Substitutions in a nanobody designed against EspD

The starting design was a 113-residue nanobody (VHH) modelled against a mostly helical surface of EspD, an ESX-1 secretion-associated protein from Actinomycetota. All structures and binding effects described here were computed, and none was measured in a laboratory.

Target sequence: MSDLGQQVGDVSVPESTEEFYAREFTVFNPAGSVGVTCNGRGQISALMLEPEALTNDETLAEEIVAIAGLARAKQRMELRLFTLLSAEAQGRNPDPIDRFCRRTQKLPTPEEYQDMESAEFARRYPA

Starting design: DVQLVESGGGLVQPGGSLRLSCAASESISPYSYMAWYRQGPGEQRELVAVIFGDGVLYYADSVKGRFTISRDNAKNMVYLLMSNLRPEDTAVYYCNRLFEDPWGQGTQVTVSS

Predicted starting complex, target first:
Amino acid sequence: MSDLGQQVGDVSVPESTEEFYAREFTVFNPAGSVGVTCNGRGQISALMLEPEALTNDETLAEEIVAIAGLARAKQRMELRLFTLLSAEAQGRNPDPIDRFCRRTQKLPTPEEYQDMESAEFARRYPA
Amino acid sequence: DVQLVESGGGLVQPGGSLRLSCAASESISPYSYMAWYRQGPGEQRELVAVIFGDGVLYYADSVKGRFTISRDNAKNMVYLLMSNLRPEDTAVYYCNRLFEDPWGQGTQVTVSS
Repeated sequence: MSDLGQQVGDVSVPESTEEFYAREFTVFNPAGSVGVTCNGRGQISALMLEPEALTNDETLAEEIVAIAGLARAKQRMELRLFTLLSAEAQGRNPDPIDRFCRRTQKLPTPEEYQDMESAEFARRYPA
Repeated sequence: DVQLVESGGGLVQPGGSLRLSCAASESISPYSYMAWYRQGPGEQRELVAVIFGDGVLYYADSVKGRFTISRDNAKNMVYLLMSNLRPEDTAVYYCNRLFEDPWGQGTQVTVSS
């Protein structure tokens, strides 16, 4: 299934809400040992743990929650982009739609998501 | 704080080619979708092409098969290769992160018949 920009080569935007709902958005901790997937409906749908993640069990639950929060934020970022690209494809003006996305639904832009990810990683994984 | 500067526009005959460049002042976020837009005389700004990573996501119907968006992350560059240009491609072309503000000055492309 095509998604917004995770594929090598020629990809396309989802053409329908159902295609978007089927997309998956995965975030890993910097070590790659904890991964959480959020589907296009905003539901956490998978947890991936490498054995090395199990050696630090006092903080693991908090880490999973943090990574899950980022996966949900990433899905919300992509929901905004899907919504706006769909509007463009239908010949609608995306500006008022984006104001609703950003101000009412609080969907993050890519820069806002990057800031959230960076802040969370800096707080949890100091150098 | 990332600045994007468009260049490579000019006067070209119908059927000609141009390559537009978009130079970023620093590395572009890995989460950013990059886009070319254009605005013809008296027209509203139109989305032309979108790329994420090295995957092309969108071309406007009016440019499919003639325009190619590409990206060189090592050089912080986004390109638009325009082939088989037509008078209706005359516009100011803008590079930006998809659906973001603010806009640069753009680069003028004029296709004279």

Numbering runs sequentially along each chain and follows no antibody scheme. In CDR1, Tyr31 lay against target Lys74, Met77, Tyr113, Gln114 and Glu117, hydrogen bonding to the last. Binder Ser29 hydrogen bonded to target Gln114, and binder Tyr33 to target Glu78 while resting on Leu81. In CDR3, Arg97 formed a salt bridge with target Glu111, Leu98 and Phe99 covered the area around target Leu85, and Glu100 met target Thr109. Framework Leu47 touched target Glu88, and Leu57 of CDR2 touched target Val11. Each step made substitutions in the running best, initially this design, and was compared with it.

With p.Phe52Met/p.Gly55Ala in place in step 1, the binder was predicted to underperform the running best by a wide margin. In CDR2, Phe52 had held no lasting contact and Gly55 had only grazed target Gly9, yet the variant could not be placed reliably. The loop may have needed glycine's backbone freedom, but the two substitutions were not separated here.

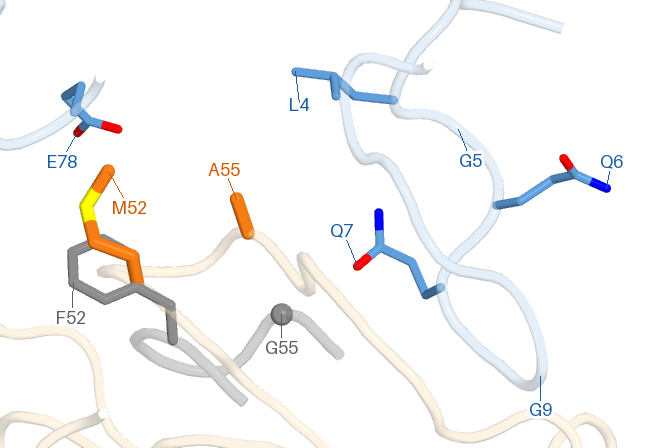
The p.Phe52Met/p.Gly55Ala sites near target Gln6, Gln7, Gly9 and Glu78, with old side chains gray, new ones orange and target residues blue, as in all close-ups. Throughout, dashed lines are the polar contacts of just the one model drawn; the text counts only contacts that most of the models share.

For p.Ser29Gly/p.Pro30Asp in step 2, predicted affinity was greatly diminished. Binder Ser29 had hydrogen bonded to target Gln114, which Pro30 brushed, and the variant had no dependable binding mode. Removing both a hydroxyl and a rigid proline may have loosened CDR1.

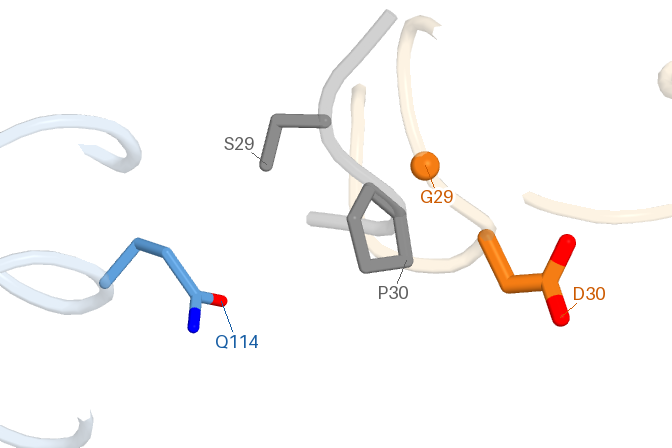
The p.Ser29Gly/p.Pro30Asp sites beside target Gln114.

Carrying p.Tyr31Thr/p.Phe52Ser in step 3, the binder was severely impaired in modelled binding. No reliable complex emerged. Threonine is probably too short to fill the space Tyr31 had occupied between target Met77 and Tyr113, although the serine at binder position 52 may also have contributed.

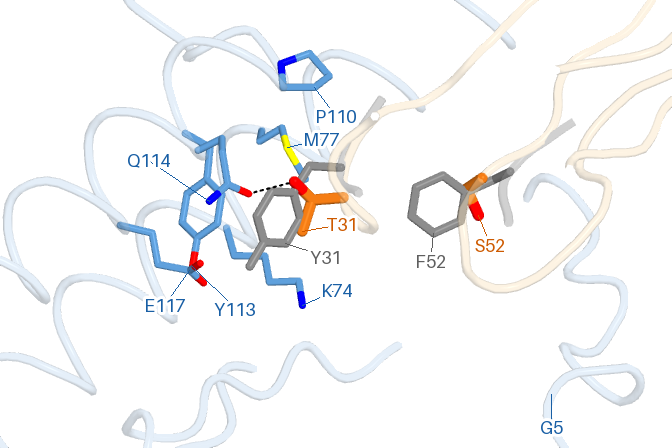
The p.Tyr31Thr/p.Phe52Ser sites with target Lys74, Met77, Tyr113, Gln114 and Glu117.

In step 4, p.Tyr31Leu was a large predicted loss for binding. Leucine kept the position hydrophobic but lacked the flat ring and the hydroxyl that could bond to target Glu117. The binder's placement became uncertain, suggesting that nonpolar bulk alone was not enough.

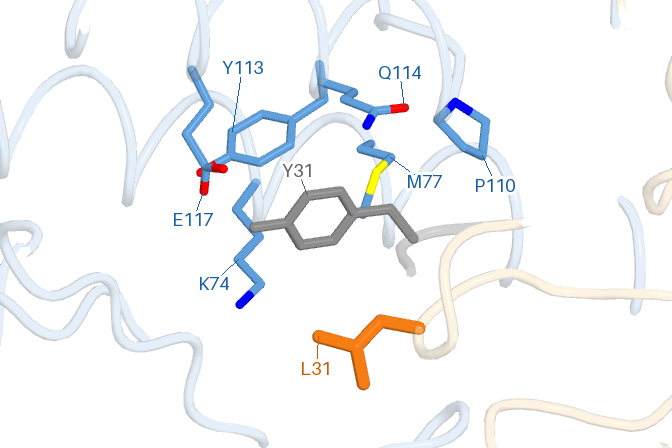
The p.Tyr31Leu variant laid onto the earlier pose, among target Met77, Tyr113 and Glu117.

With p.Val50Glu in place in step 5, computed binding fell sharply. Val50 of CDR2 had made only glancing contact with target Leu85, and the variant found no settled position. A carboxylate would plausibly be costly to bury beside that leucine.

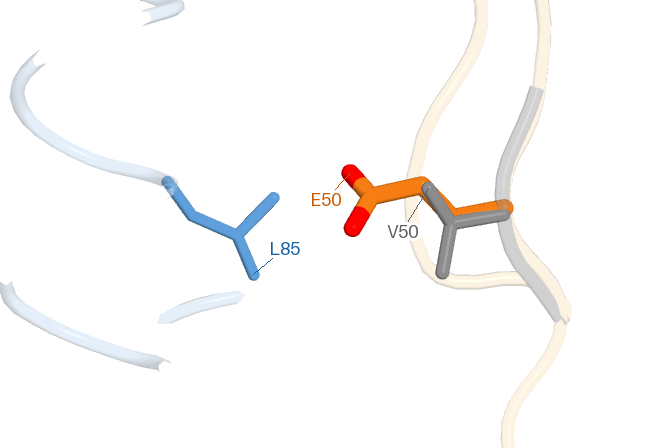
The p.Val50Glu variant laid onto the earlier pose, near target Leu85.

In the p.Tyr31His variant of step 6, the predicted interaction was greatly weakened. The binder shifted, His31 kept none of the tyrosine's contacts steadily, and binder Phe99 came away from target Pro94. A smaller, more polar ring apparently could not stand in for tyrosine.

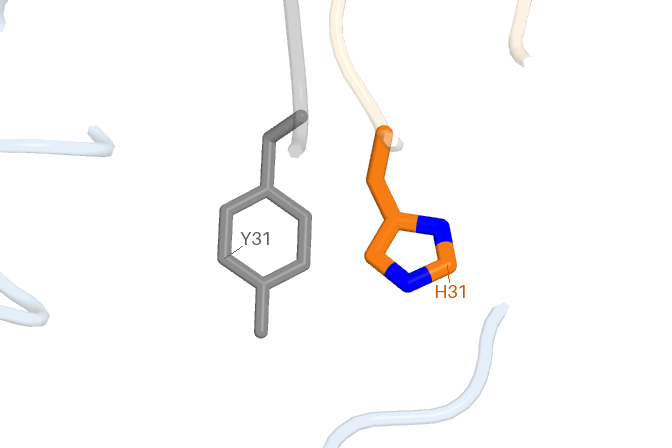
The p.Tyr31His site with the old binder laid onto the new pose and no target residue near enough to draw.

With p.Val50Trp in step 7, the binder was predicted to fall far short of the running best. The valine's light touch on target Leu85 gave way to an unresolved binding mode. Since glutamate had also fared badly, this position may have had room only for a small nonpolar side chain.

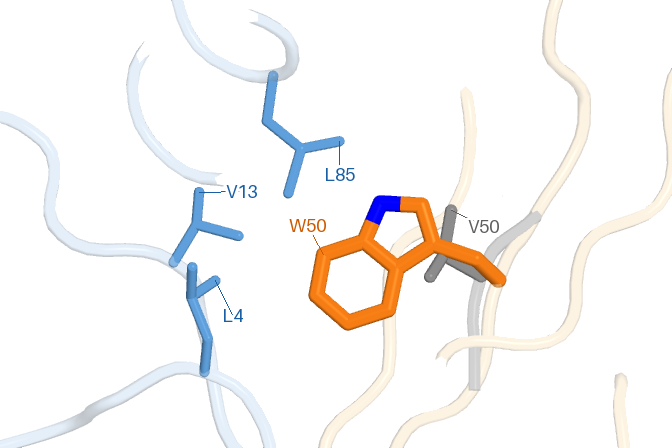
The p.Val50Trp variant laid onto the earlier pose, with target Leu4, Val13 and Leu85.

For p.Tyr31Arg in step 8, expected affinity was much diminished. Arginine could in principle pair with target Glu117, but no credible pose was found. It may have fitted the tyrosine's space poorly, and it would have brought positive charge near target Lys74.

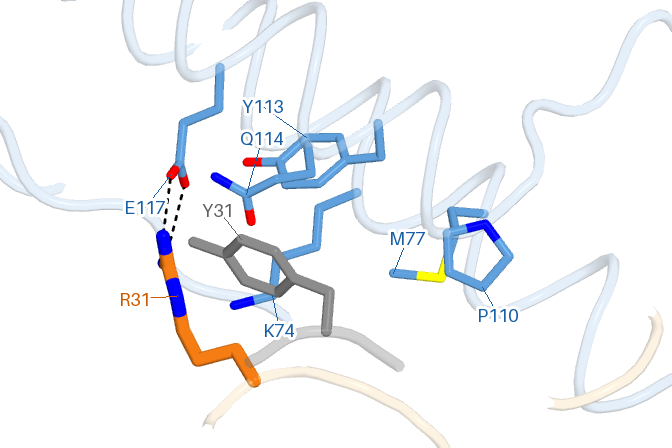
The p.Tyr31Arg site among target Lys74, Met77, Tyr113 and Glu117.

Carrying p.Tyr31Ile in step 9, the binder was heavily impaired in predicted binding. It moved, and Ile31 held no stable contact. Binder Tyr58 gained packing on target Leu85 and Ala89, and binder Glu100 on target Pro110, but the bond from binder Ser29 to target Gln114 and the salt bridge from binder Arg97 to target Glu111 disappeared. The tyrosine seemed to have held its neighbours in position too.

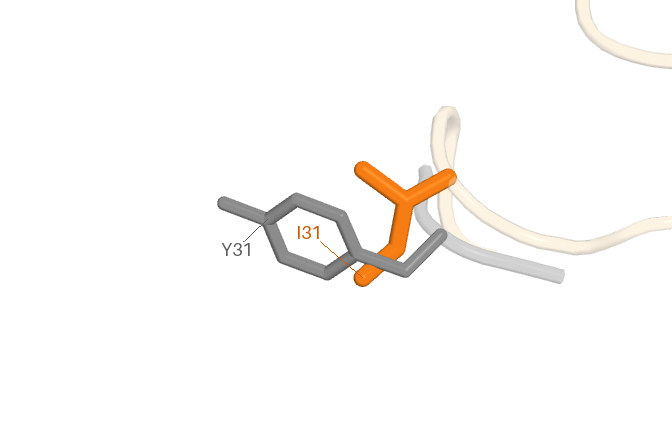
The p.Tyr31Ile site with the old binder laid onto the new pose and no target residue within drawing range.

In step 10, p.Leu98Arg was a major loss for modelled binding. Leu98 of CDR3 had rested on target Leu85, whereas the arginine variant could not be positioned with confidence. A charged group probably suited this leucine-rich surface poorly.

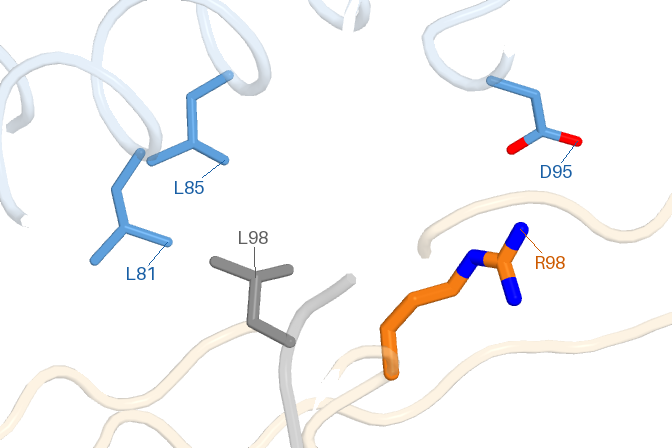
The p.Leu98Arg variant laid onto the earlier pose, with target Leu81, Leu85 and Asp95.

With p.Glu100Thr in step 11, predicted binding fell steeply. Binder Glu100 had lain against target Thr109, and the variant yielded no trustworthy complex. That modest contact does not explain so large an effect.

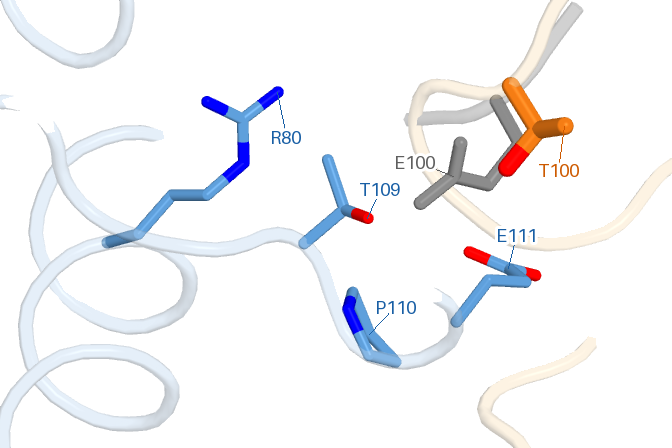
The p.Glu100Thr site beside target Arg80, Thr109, Pro110 and Glu111.

In the p.Asp54Glu variant of step 12, the computed interaction was drastically weakened. Asp54 of CDR2 had only skimmed target Val8, yet lengthening it while keeping its charge left the pose undetermined. The contacts offer no explanation, though aspartate often stabilizes tight turns.

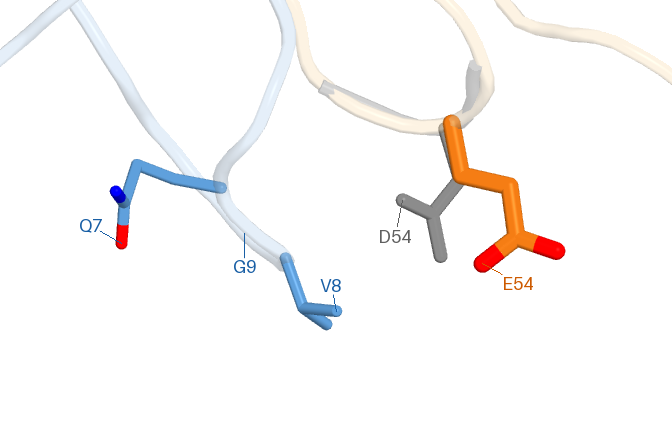
The p.Asp54Glu variant laid onto the earlier pose, near target Gln7, Val8 and Gly9.

With p.Val56Met/p.Phe99Tyr in step 13, the binder was predicted to outperform the running best, and both substitutions were carried forward. Val56 of CDR2 had just reached target Asp10 and Val11, while the longer methionine lay along Val11, Ser12 and Val13. In CDR3, Tyr99 kept the phenylalanine's backbone hydrogen bond to target Arg80 and its packing on Leu84, Leu85 and Pro94, and added hydrogen bonds to Glu88 and the Leu84 backbone. The pose shifted, bringing binder Tyr37 into a hydrogen bond with target Glu88 and binder Glu100 against target Pro110. Either substitution, or both, could have produced the gain.

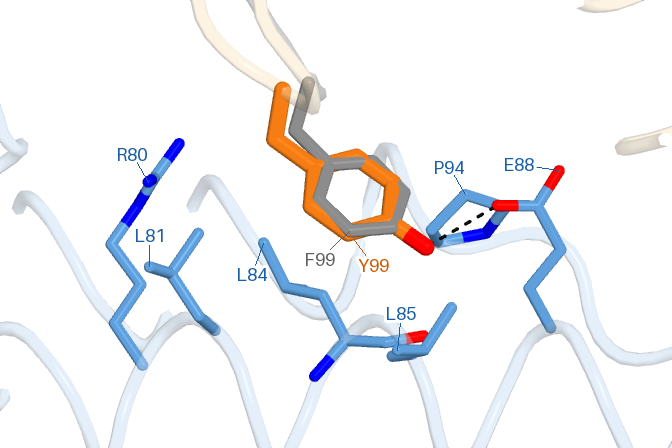
The p.Phe99Tyr site among target Arg80, Leu84, Leu85, Glu88 and Pro94.

For p.Tyr31Lys in step 14, predicted affinity was far below that of the new running best. Binder Tyr31 had retained its earlier contacts and now also touched target Pro110, but with lysine no convincing pose remained. As with arginine, a possible charge pair with target Glu117 apparently did not make up for the ring.

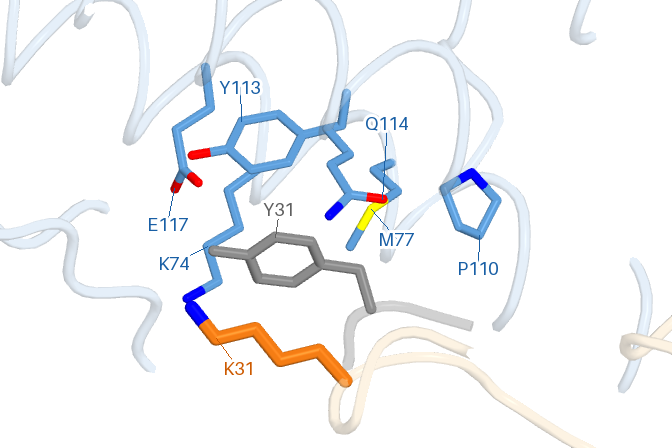
The p.Tyr31Lys variant laid onto the earlier pose, among target Lys74, Met77, Pro110, Tyr113 and Glu117.

Carrying p.Tyr33Phe/p.Gly53Ser in step 15, the binder was strongly impaired in computed binding. Phe33 stayed on target Leu81 but lost the tyrosine's packing and hydrogen bond with Glu78. Binder Ser53 only brushed that glutamate, where the glycine had made no regular contact, and binder Glu100 lost a hydrogen bond to the backbone of target Glu111. The missing hydroxyl is a likely cause, but replacing a CDR2 glycine may also have mattered.

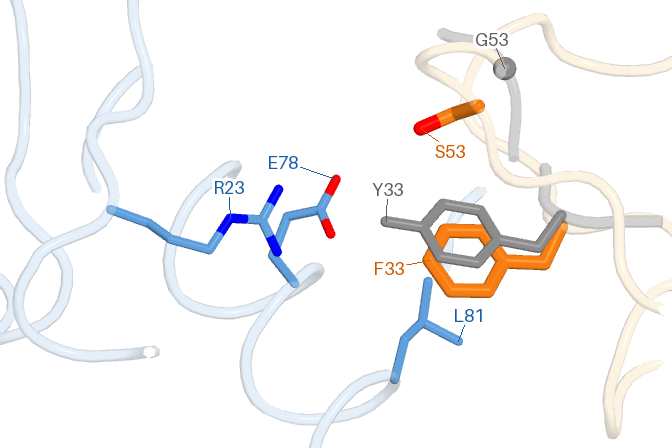
The p.Tyr33Phe/p.Gly53Ser sites with target Arg23, Glu78 and Leu81.

In step 16, p.Tyr31Leu/p.Tyr99Arg was a large predicted loss for binding. It removed the binder's rings from both the target's Met77 site and its Leu84 site, and no reliable placement survived. Because p.Tyr31Leu had been very damaging alone, this said little about the arginine.

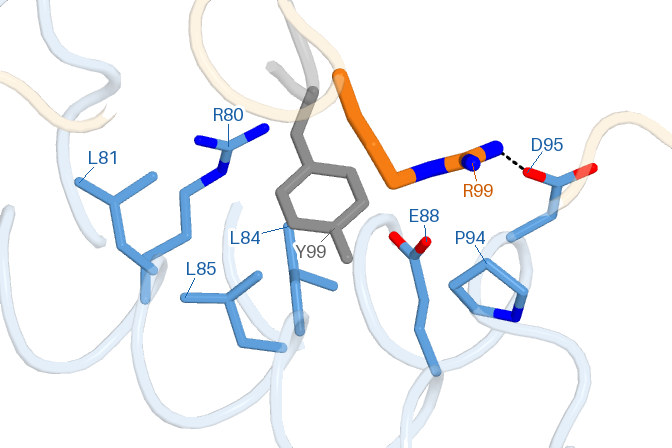
The p.Tyr99Arg site among target Arg80, Leu84, Leu85, Glu88 and Asp95.

With p.Leu57Ile in step 17, predicted binding stayed about level, and the substitution was not kept. Binder Leu57 had by now been only lightly touching target Val11, Ser12 and Val13. In a shifted pose, Ile57 was similarly loose against target Gln6, Val8, Gly9 and Asp10, and binder Met56 left target Ser12. One set of weak loop contacts seemed about as useful as another.

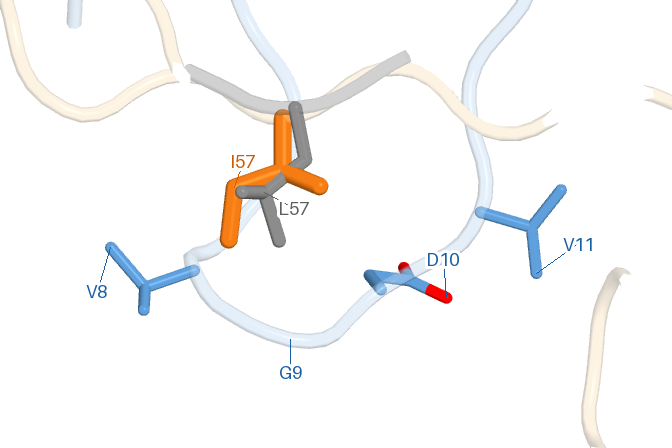
The p.Leu57Ile site beside target Val8, Gly9, Asp10 and Val11.

In the p.Leu98Tyr variant of step 18, the modelled interaction was strengthened, and it became the running best. Binder Leu98 had been left just grazing target Leu81. Tyr98 lay on target Leu84 and Leu85 and hydrogen bonded to Glu88 and the Leu84 backbone. Binder Tyr37 gave up its contacts with target Glu88, while binder Tyr99 traded its bond to the target Leu84 backbone for bonds to the side chain and backbone of Asp95. Binder Tyr58 also settled onto target Leu85. Unlike the arginine tried earlier, tyrosine offered an uncharged ring for the leucines and a hydroxyl for their polar surroundings, which probably explains the benefit.

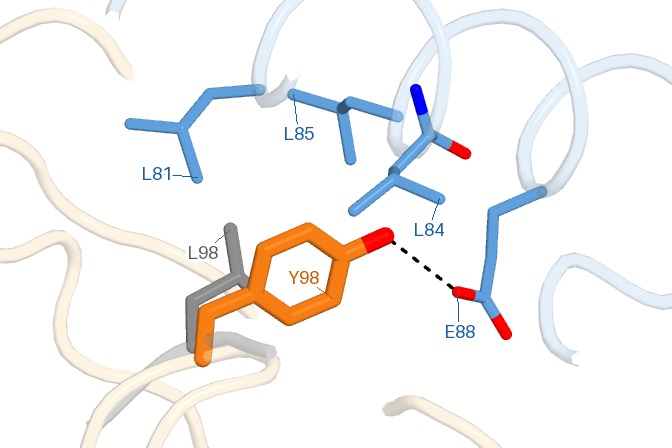
The p.Leu98Tyr site among target Leu81, Leu84, Leu85 and Glu88.

With p.Phe52Met in step 19, the binder was predicted to outperform the running best, and the substitution was kept. Binder Phe52 had had no persistent contact, whereas the flexible methionine reached target Leu85, plausibly extending the nonpolar cover there. The same substitution had been part of the large loss in step 1, so that result may have reflected p.Gly55Ala or the earlier background.

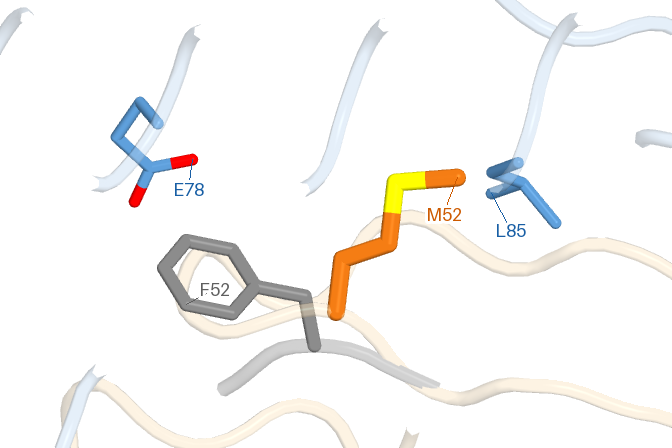
The p.Phe52Met site with target Glu78 and Leu85.

The best design overall carried p.Phe52Met/p.Val56Met/p.Leu98Tyr/p.Phe99Tyr. It was predicted to bind far better than the starting design, with a confidently modelled interface.

Final design: DVQLVESGGGLVQPGGSLRLSCAASESISPYSYMAWYRQGPGEQRELVAVIMGDGMLYYADSVKGRFTISRDNAKNMVYLLMSNLRPEDTAVYYCNRYYEDPWGQGTQVTVSS

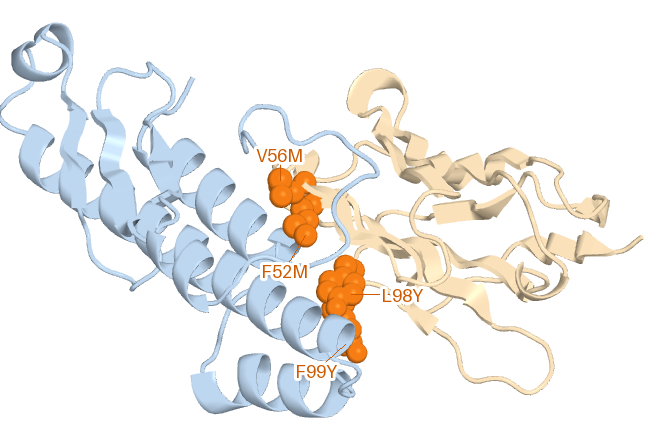
The whole final complex, with the target pale blue, the binder pale orange and side chains that differ from the start as orange spheres.

The predictions favored a binder that held two helical patches of EspD. At the first, around target Met77, Tyr113 and Glu117, they favored tyrosine at binder position 31, supplying both a broad ring and a hydrogen bond. Every replacement tried there, whether aliphatic, basic or histidine, fared far worse. Binder Ser29 facing target Gln114 and binder Tyr33 facing target Glu78 also appeared worth keeping, although each was changed only alongside another residue.

At the second patch, target Leu84 and Leu85 with Glu88, Pro94 and Asp95 around them, the predictions favored uncharged side chains combining nonpolar surface with hydrogen bonding. That meant tyrosines at binder positions 98 and 99, supported on target Leu85 by binder Met52 and Tyr58. The separate value of binder Tyr99 and Met56 remained unresolved, and Met56 was not among the final contacts. Binder position 57 tolerated leucine or isoleucine.

The predictions disfavored arginine at binder position 98, glutamate or tryptophan at 50, glutamate at 54, and threonine at 100, even though the retained Glu100 sat close to the like charge of target Glu111. Both variants that replaced a CDR2 glycine also fared badly, so few contacts did not mean that a position was free to change.